The target is a chalcone isomerase domain-containing protein from Oceanospirillaceae, and the sequence used here may represent just one domain of it. Its binding site is a surface of beta strands bordered by loops.

Target sequence: MKKIALLMSLTLYISVAASSETQPDCPMNIQPLNLSGKAASYENFDHEKAEHLVRFDNGDLLLVRYNSVCELGIDITFLSEKGLNDRESRKNTAAWLISLFRNYEEFNQYIDQALQNSPVLENQSFLLSIPDEYSDEEHIVSLTDISVSDGFQSALFKHVMTYSWLPPSDG

Starting design, a helical minibinder of 79 residues: RKEYYKKNIEEALEDLEKLEPEYGDEKYQEILDKIREALEIIDENEDEDDDDEDFLNFMVNASANAQSARYMLYILAQQ

Backbone model:
Amino acid sequence: MKKIALLMSLTLYISVAASSETQPDCPMNIQPLNLSGKAASYENFDHEKAEHLVRFDNGDLLLVRYNSVCELGIDITFLSEKGLNDRESRKNTAAWLISLFRNYEEFNQYIDQALQNSPVLENQSFLLSIPDEYSDEEHIVSLTDISVSDGFQSALFKHVMTYSWLPPSDG
Amino acid sequence: RKEYYKKNIEEALEDLEKLEPEYGDEKYQEILDKIREALEIIDENEDEDDDDEDFLNFMVNASANAQSARYMLYILAQQ
Repeated sequence: MKKIALLMSLTLYISVAASSETQPDCPMNIQPLNLSGKAASYENFDHEKAEHLVRFDNGDLLLVRYNSVCELGIDITFLSEKGLNDRESRKNTAAWLISLFRNYEEFNQYIDQALQNSPVLENQSFLLSIPDEYSDEEHIVSLTDISVSDGFQSALFKHVMTYSWLPPSDG
Repeated sequence: RKEYYKKNIEEALEDLEKLEPEYGDEKYQEILDKIREALEIIDENEDEDDDDEDFLNFMVNASANAQSARYMLYILAQQ
């Protein structure tokens, strides 16, 4: 009598179940976003497009797009007026965006080392490709000065950083 | 690479065109025209094997600009 219900509850709290499904690596769960302690004034998830949209209190915007059938790719766009003005901010933001795709200790250490060693982060505009440690895929980070004096975008934002996880070119 | 960014830009343009009747001012049309020009450039290079970092950077920037425009209109539509 006393032993049945408690044991079932206990096994559900261990995250072992997250890794025991079939061989296709389709992450089926869309996780809550880790906003890294940033205060958000608006947050929405569009189920039909598989997109998170976040507006932060300081006016910054984040869009996270998933492949809704199978997470074969992720495309993250972060727009900021002033939040990407120095190397440390660019490094920390890139690490944060990448962590929205994958966030575990060994991966984080690899990404942090790759970003620390990347001289392009000194620039206000760049493209950075980080090869994945265990696959032939790549992590692409870009920083673009939105060209910008002419559009309604330039009234609110100056810089856009993106993260994309891409399959190999010939794949 | 080309197919991925082309698809991203086309999806952003499709969403932007759906919103045009509600937000069609001169700057909006100018942004649409720039996105269409980027797609034409990508199409003109569709058959070339392009490992050039400058072309990759062009495609990444065009995709980022297109998605940024879609974001801003999406936020304005929420008001």

Every structure here, like every gain, loss or neutral effect, is a computational estimate rather than a measurement. Each mutant is made from, and compared with, the template, meaning the best design so far. All mutations are in the binder.

The first mutant combines R to T at position 1, N to L at position 8 and E to M at position 11, and is less likely to bind, by the model. In the template, R1 forms a salt bridge with target E138, N8 hydrogen-bonds to target R65 and D75, and E11 pairs with target R65. The replacements cannot supply these charges, and leucine cannot make those hydrogen bonds. No reliable binding pose emerges, though no single mutation can be blamed.

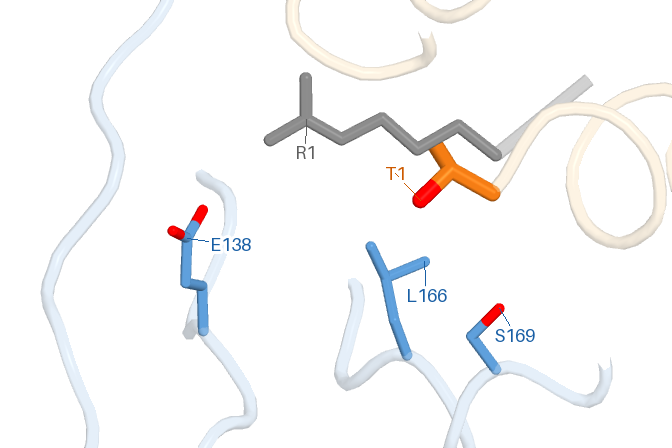
R to T at position 1 near target E138, L166 and S169, with the old side chain gray, the new one orange and target residues blue. Only one of the repeated predictions is pictured each time, with dashes for its possible hydrogen bonds; the discussion ignores those that don't recur across predictions.

Changing Y to G at position 5, K to E at position 27 and L to F at position 73 is expected to hurt. Y5 rests against target L166, L73 lies against target F152, and K27 only grazes target G151 and F152. Glycine removes a side chain and tends to destabilize helices, but the mutant cannot be docked with confidence and the cause remains open. The starting design stays the template.

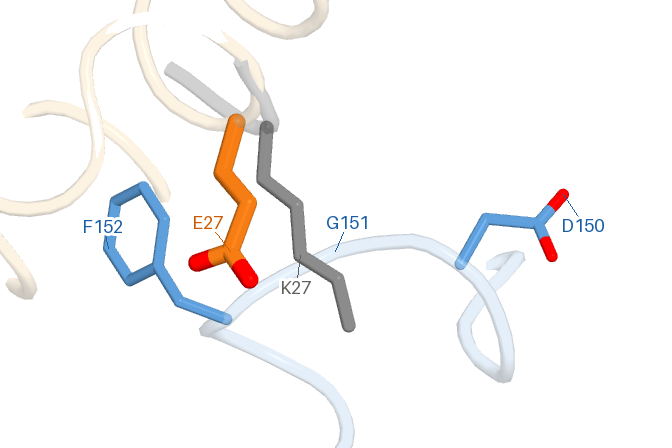
K to E at position 27, laid onto the template's pose beside target D150, G151 and F152.

With Y to F at position 5 and A to N at position 64, the modelled interaction gets stronger. F5 gives up target L166 and just brushes target I140. In helix 3, A64 touches target V160, whereas N64 keeps that contact and hydrogen-bonds to target S142, T144 and T162. An amide suits this cluster of hydroxyls and plausibly explains the gain, although neither mutation is tested alone. Both are carried forward.

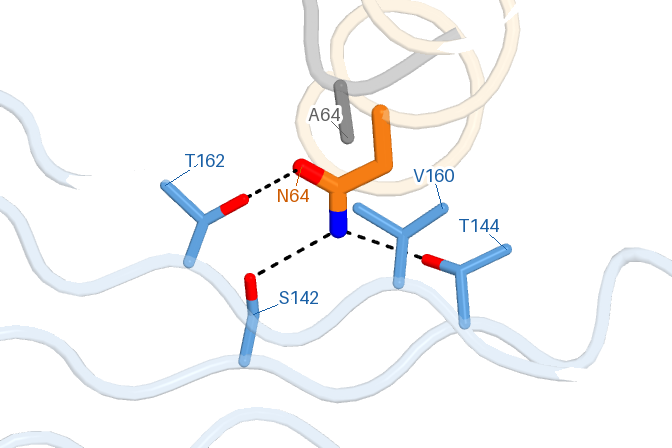
A to N at position 64 among target S142, T144, V160 and T162.

M to E at position 72 is expected to help. M72 lies against F152, Q153, L156 and F157 in a target loop. The pose shifts, and E72 hydrogen-bonds to target S154 and the backbone of target A155, suggesting that the loop rewards a hydrogen-bond acceptor. Binder Y4 and K27 also gain hydrogen bonds, to the backbone of target I74 and Q153 respectively. This mutant becomes the template.

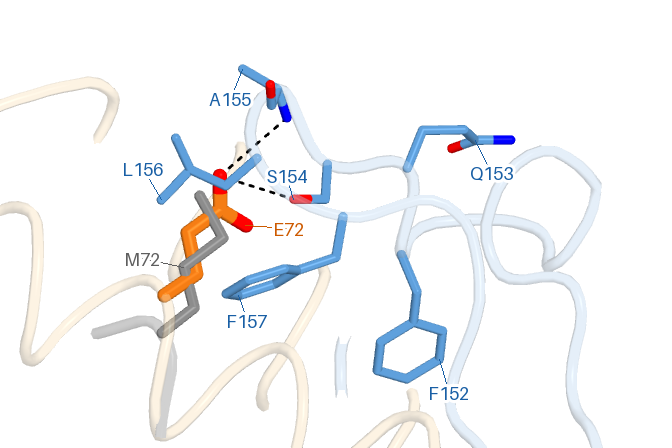
M to E at position 72 beside the target loop from F152 to F157.

N to R at position 8 weakens the modelled interaction. The hydrogen bond from N8 to target D75 becomes a salt bridge, which looks attractive in isolation. However, binder Y4 loses its backbone hydrogen bond to target I74, and binder F5 leaves target I140. The long arginine may disturb the seating of helix 1, and N8 is retained.

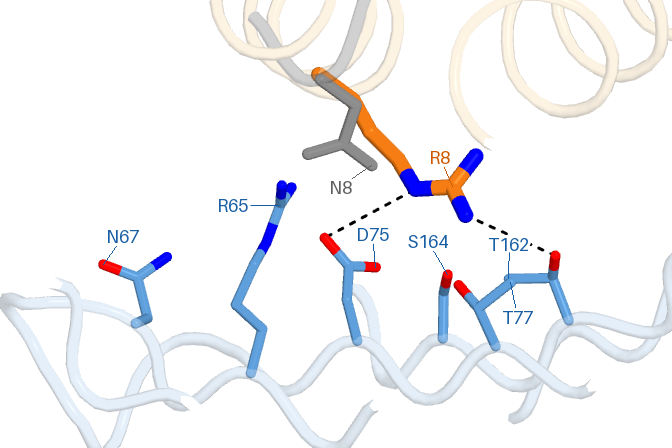
N to R at position 8 near target R65, N67 and D75.

A mutant with N to Q at position 61 and S to E at position 68 is less likely to bind, by the model. Q61 preserves the hydrogen bond to target T144 and adds another to the backbone of target L143. S68 touches target I146, while E68 reaches target L79, I146, F157 and V160 and hydrogen-bonds to target S154. Burying a charge among such nonpolar side chains could outweigh the new bonds, but the two effects are not separated. Neither mutation is kept.

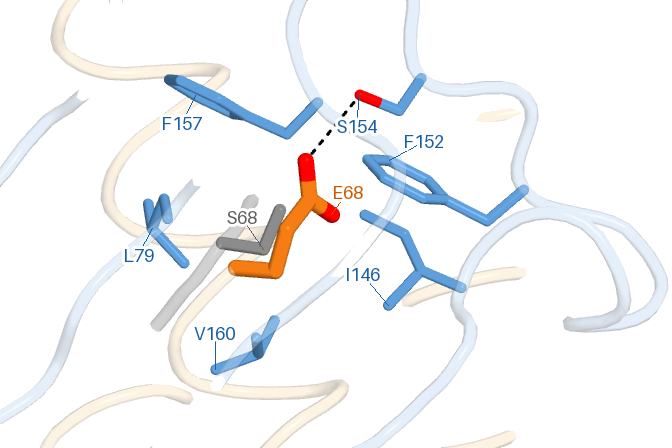
S to E at position 68 among target L79, I146, S154, F157 and V160.

V to L at position 60 together with S to A at position 68 leaves the modelled interaction about the same. V60 meets target S125 and S142, whereas L60 meets only S142. Position 68 trades target I146 for F152. These modest exchanges appear to balance, and the template stands.

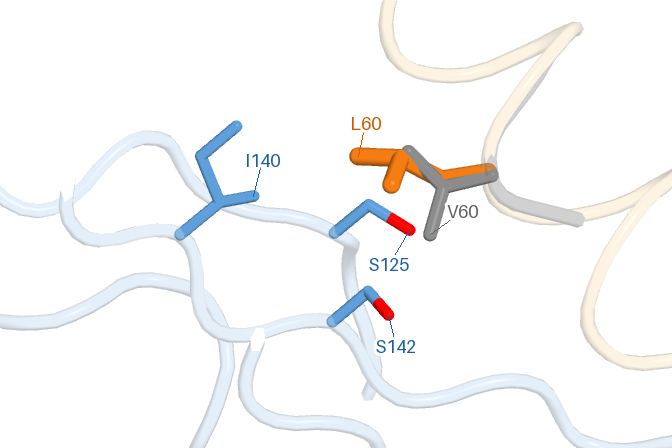
V to L at position 60, in the double mutant, near target S125, I140 and S142.

On its own, V to L at position 60 is expected to make little difference. Here leucine keeps valine's contacts with target S125 and S142 and extends to target I140. The strand surface seems to accept either side chain, and the template is unchanged.

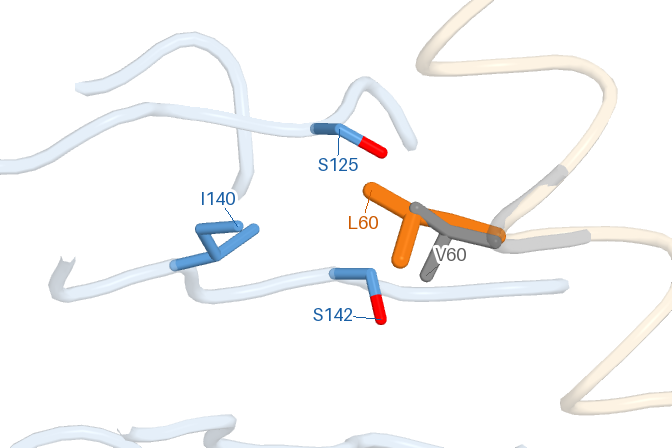
V to L at position 60, as a single mutation, beside target S125, I140 and S142.

Combining R to K at position 1, V to L at position 60 and S to A at position 68 strengthens the modelled interaction. Like R1, K1 forms a salt bridge with target E138 and touches target L166. L60 rests on target S142, and A68 only skims target L79, I146 and V160. Since the mutations at 60 and 68 are neutral as a pair, lysine appears to make the difference in this background, though its contacts do not show why. All three enter the template.

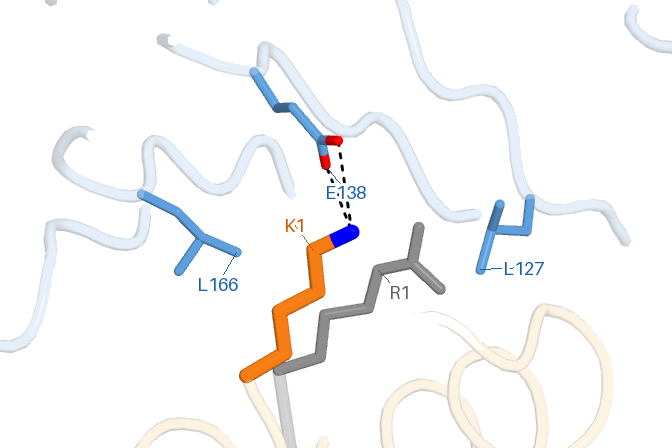
R to K at position 1 near target L127, E138 and L166.

Y to L at position 4 is expected to hurt. Y4, in helix 1, lies against target L72, G73, D75 and L166 and hydrogen-bonds to target D75 and the I74 backbone. Leucine touches only D75 and L166 and makes neither bond. Farther away, binder N64 loses its bond to target T162, and binder R70 its salt bridge with target E51. Tyrosine's broad ring and hydroxyl probably help position the whole binder, so Y4 stays.

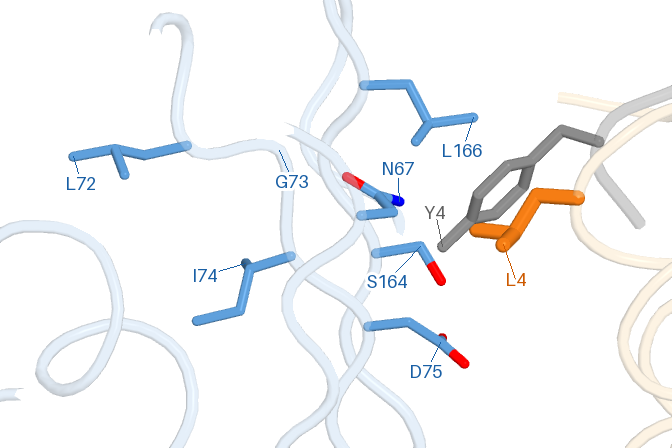
Y to L at position 4 beside target L72, G73, I74, D75 and L166.

Reverting E to M at position 72 makes the binder far less likely to bind, by the model. Methionine settles against target I146 and F157 but cannot replace glutamate's hydrogen bonds to target S154 and the A155 backbone. The pose shifts, and even distant Y4 in the binder loses its bond to target I74. This supports the inference that polar recognition of the loop helps set the binder's orientation. E72 remains.

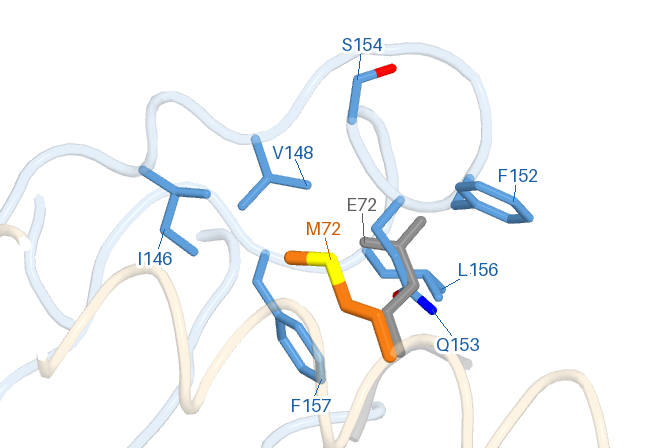
E to M at position 72 near target I146, S154, L156 and F157.

After I to A at position 31, the modelled interaction is stronger. I31, in helix 2, presses against target F152, which alanine hardly reaches. Meanwhile, binder E72 gains a hydrogen bond to the backbone of target L156. The smaller side chain may give the loop room to settle around the glutamate. A31 is carried forward.

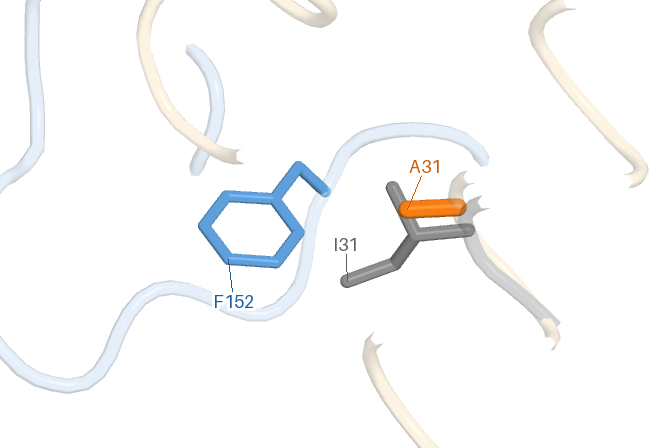
I to A at position 31 next to target F152.

Y to F at position 28 is expected neither to help nor to hurt. Both rings lie against target F152, so the hydroxyl seems dispensable. The template keeps Y28.

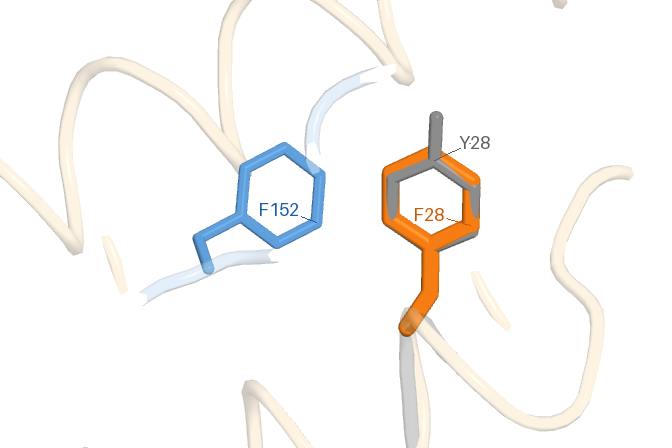
Y to F at position 28 next to target F152.

The modelled interaction is essentially unchanged by E to Q at position 53. Neither side chain makes a persistent contact with the target, which probably explains why removing the charge matters so little. E53 is retained.

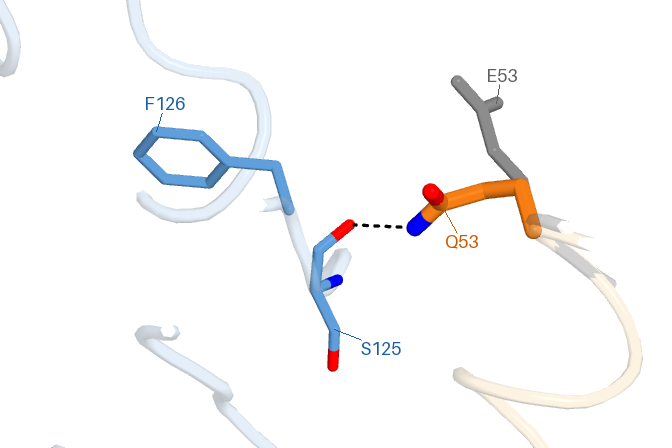
E to Q at position 53, with target S125 and F126.

With N to I at position 65 and I to L at position 75, the binder is about as likely to bind as before, by the model. N65 touches target I146 and hydrogen-bonds to the backbone of target F152, whereas I65 lies against target T144 and G151. Either residue at 75 meets target R55 and L61. New packing may offset the lost hydrogen bond, and the template stands.

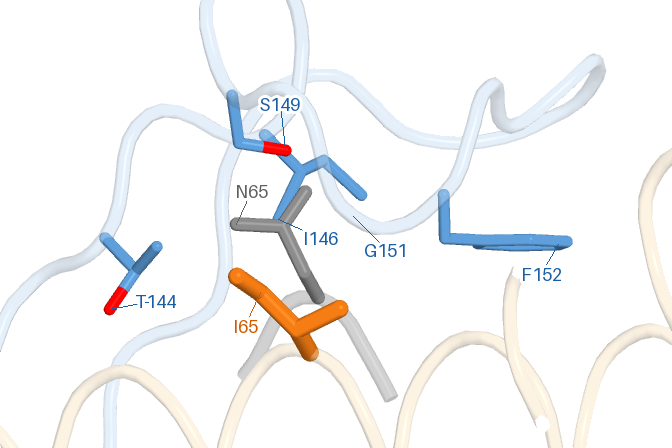
N to I at position 65 near target T144, I146, G151 and F152.

The best design overall is therefore the template obtained with I to A at position 31. It carries K1, F5, A31, L60, N64, A68 and E72, has a confidently predicted interface, and is far more likely to bind than the starting design, by the model.

Final design: KKEYFKKNIEEALEDLEKLEPEYGDEKYQEALDKIREALEIIDENEDEDDDDEDFLNFMLNASNNAQAARYELYILAQQ

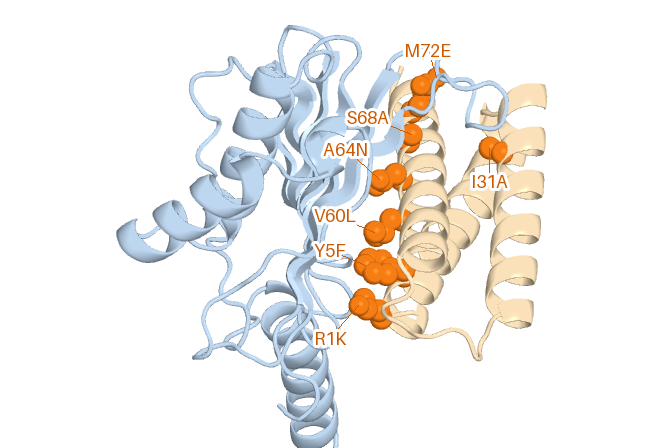
The final complex, with the target pale blue, the binder pale orange and side chains that differ from the start shown as orange spheres.

Against this target, the predictions favor well-placed hydrogen bonds over extra bulk. The clearest preferences are glutamate at binder position 72, facing the target loop from S154 to L156, tyrosine at 4 and asparagine at 8, both engaging target D75, and a small residue at 31, beside target F152. Asparagine at 64 suits the hydroxyls of target S142, T144 and T162, and lysine at 1 suits target E138, although both arrive with other mutations. Binder Y71, Y74 and I75 cover target L63, L53 and L61, while positions 28, 53 and 60 tolerate conservative changes. The model disfavors methionine at 72, leucine at 4 and arginine at 8, and, less certainly, a buried charge at 68 or removing the polar groups at 1, 8 and 11 together.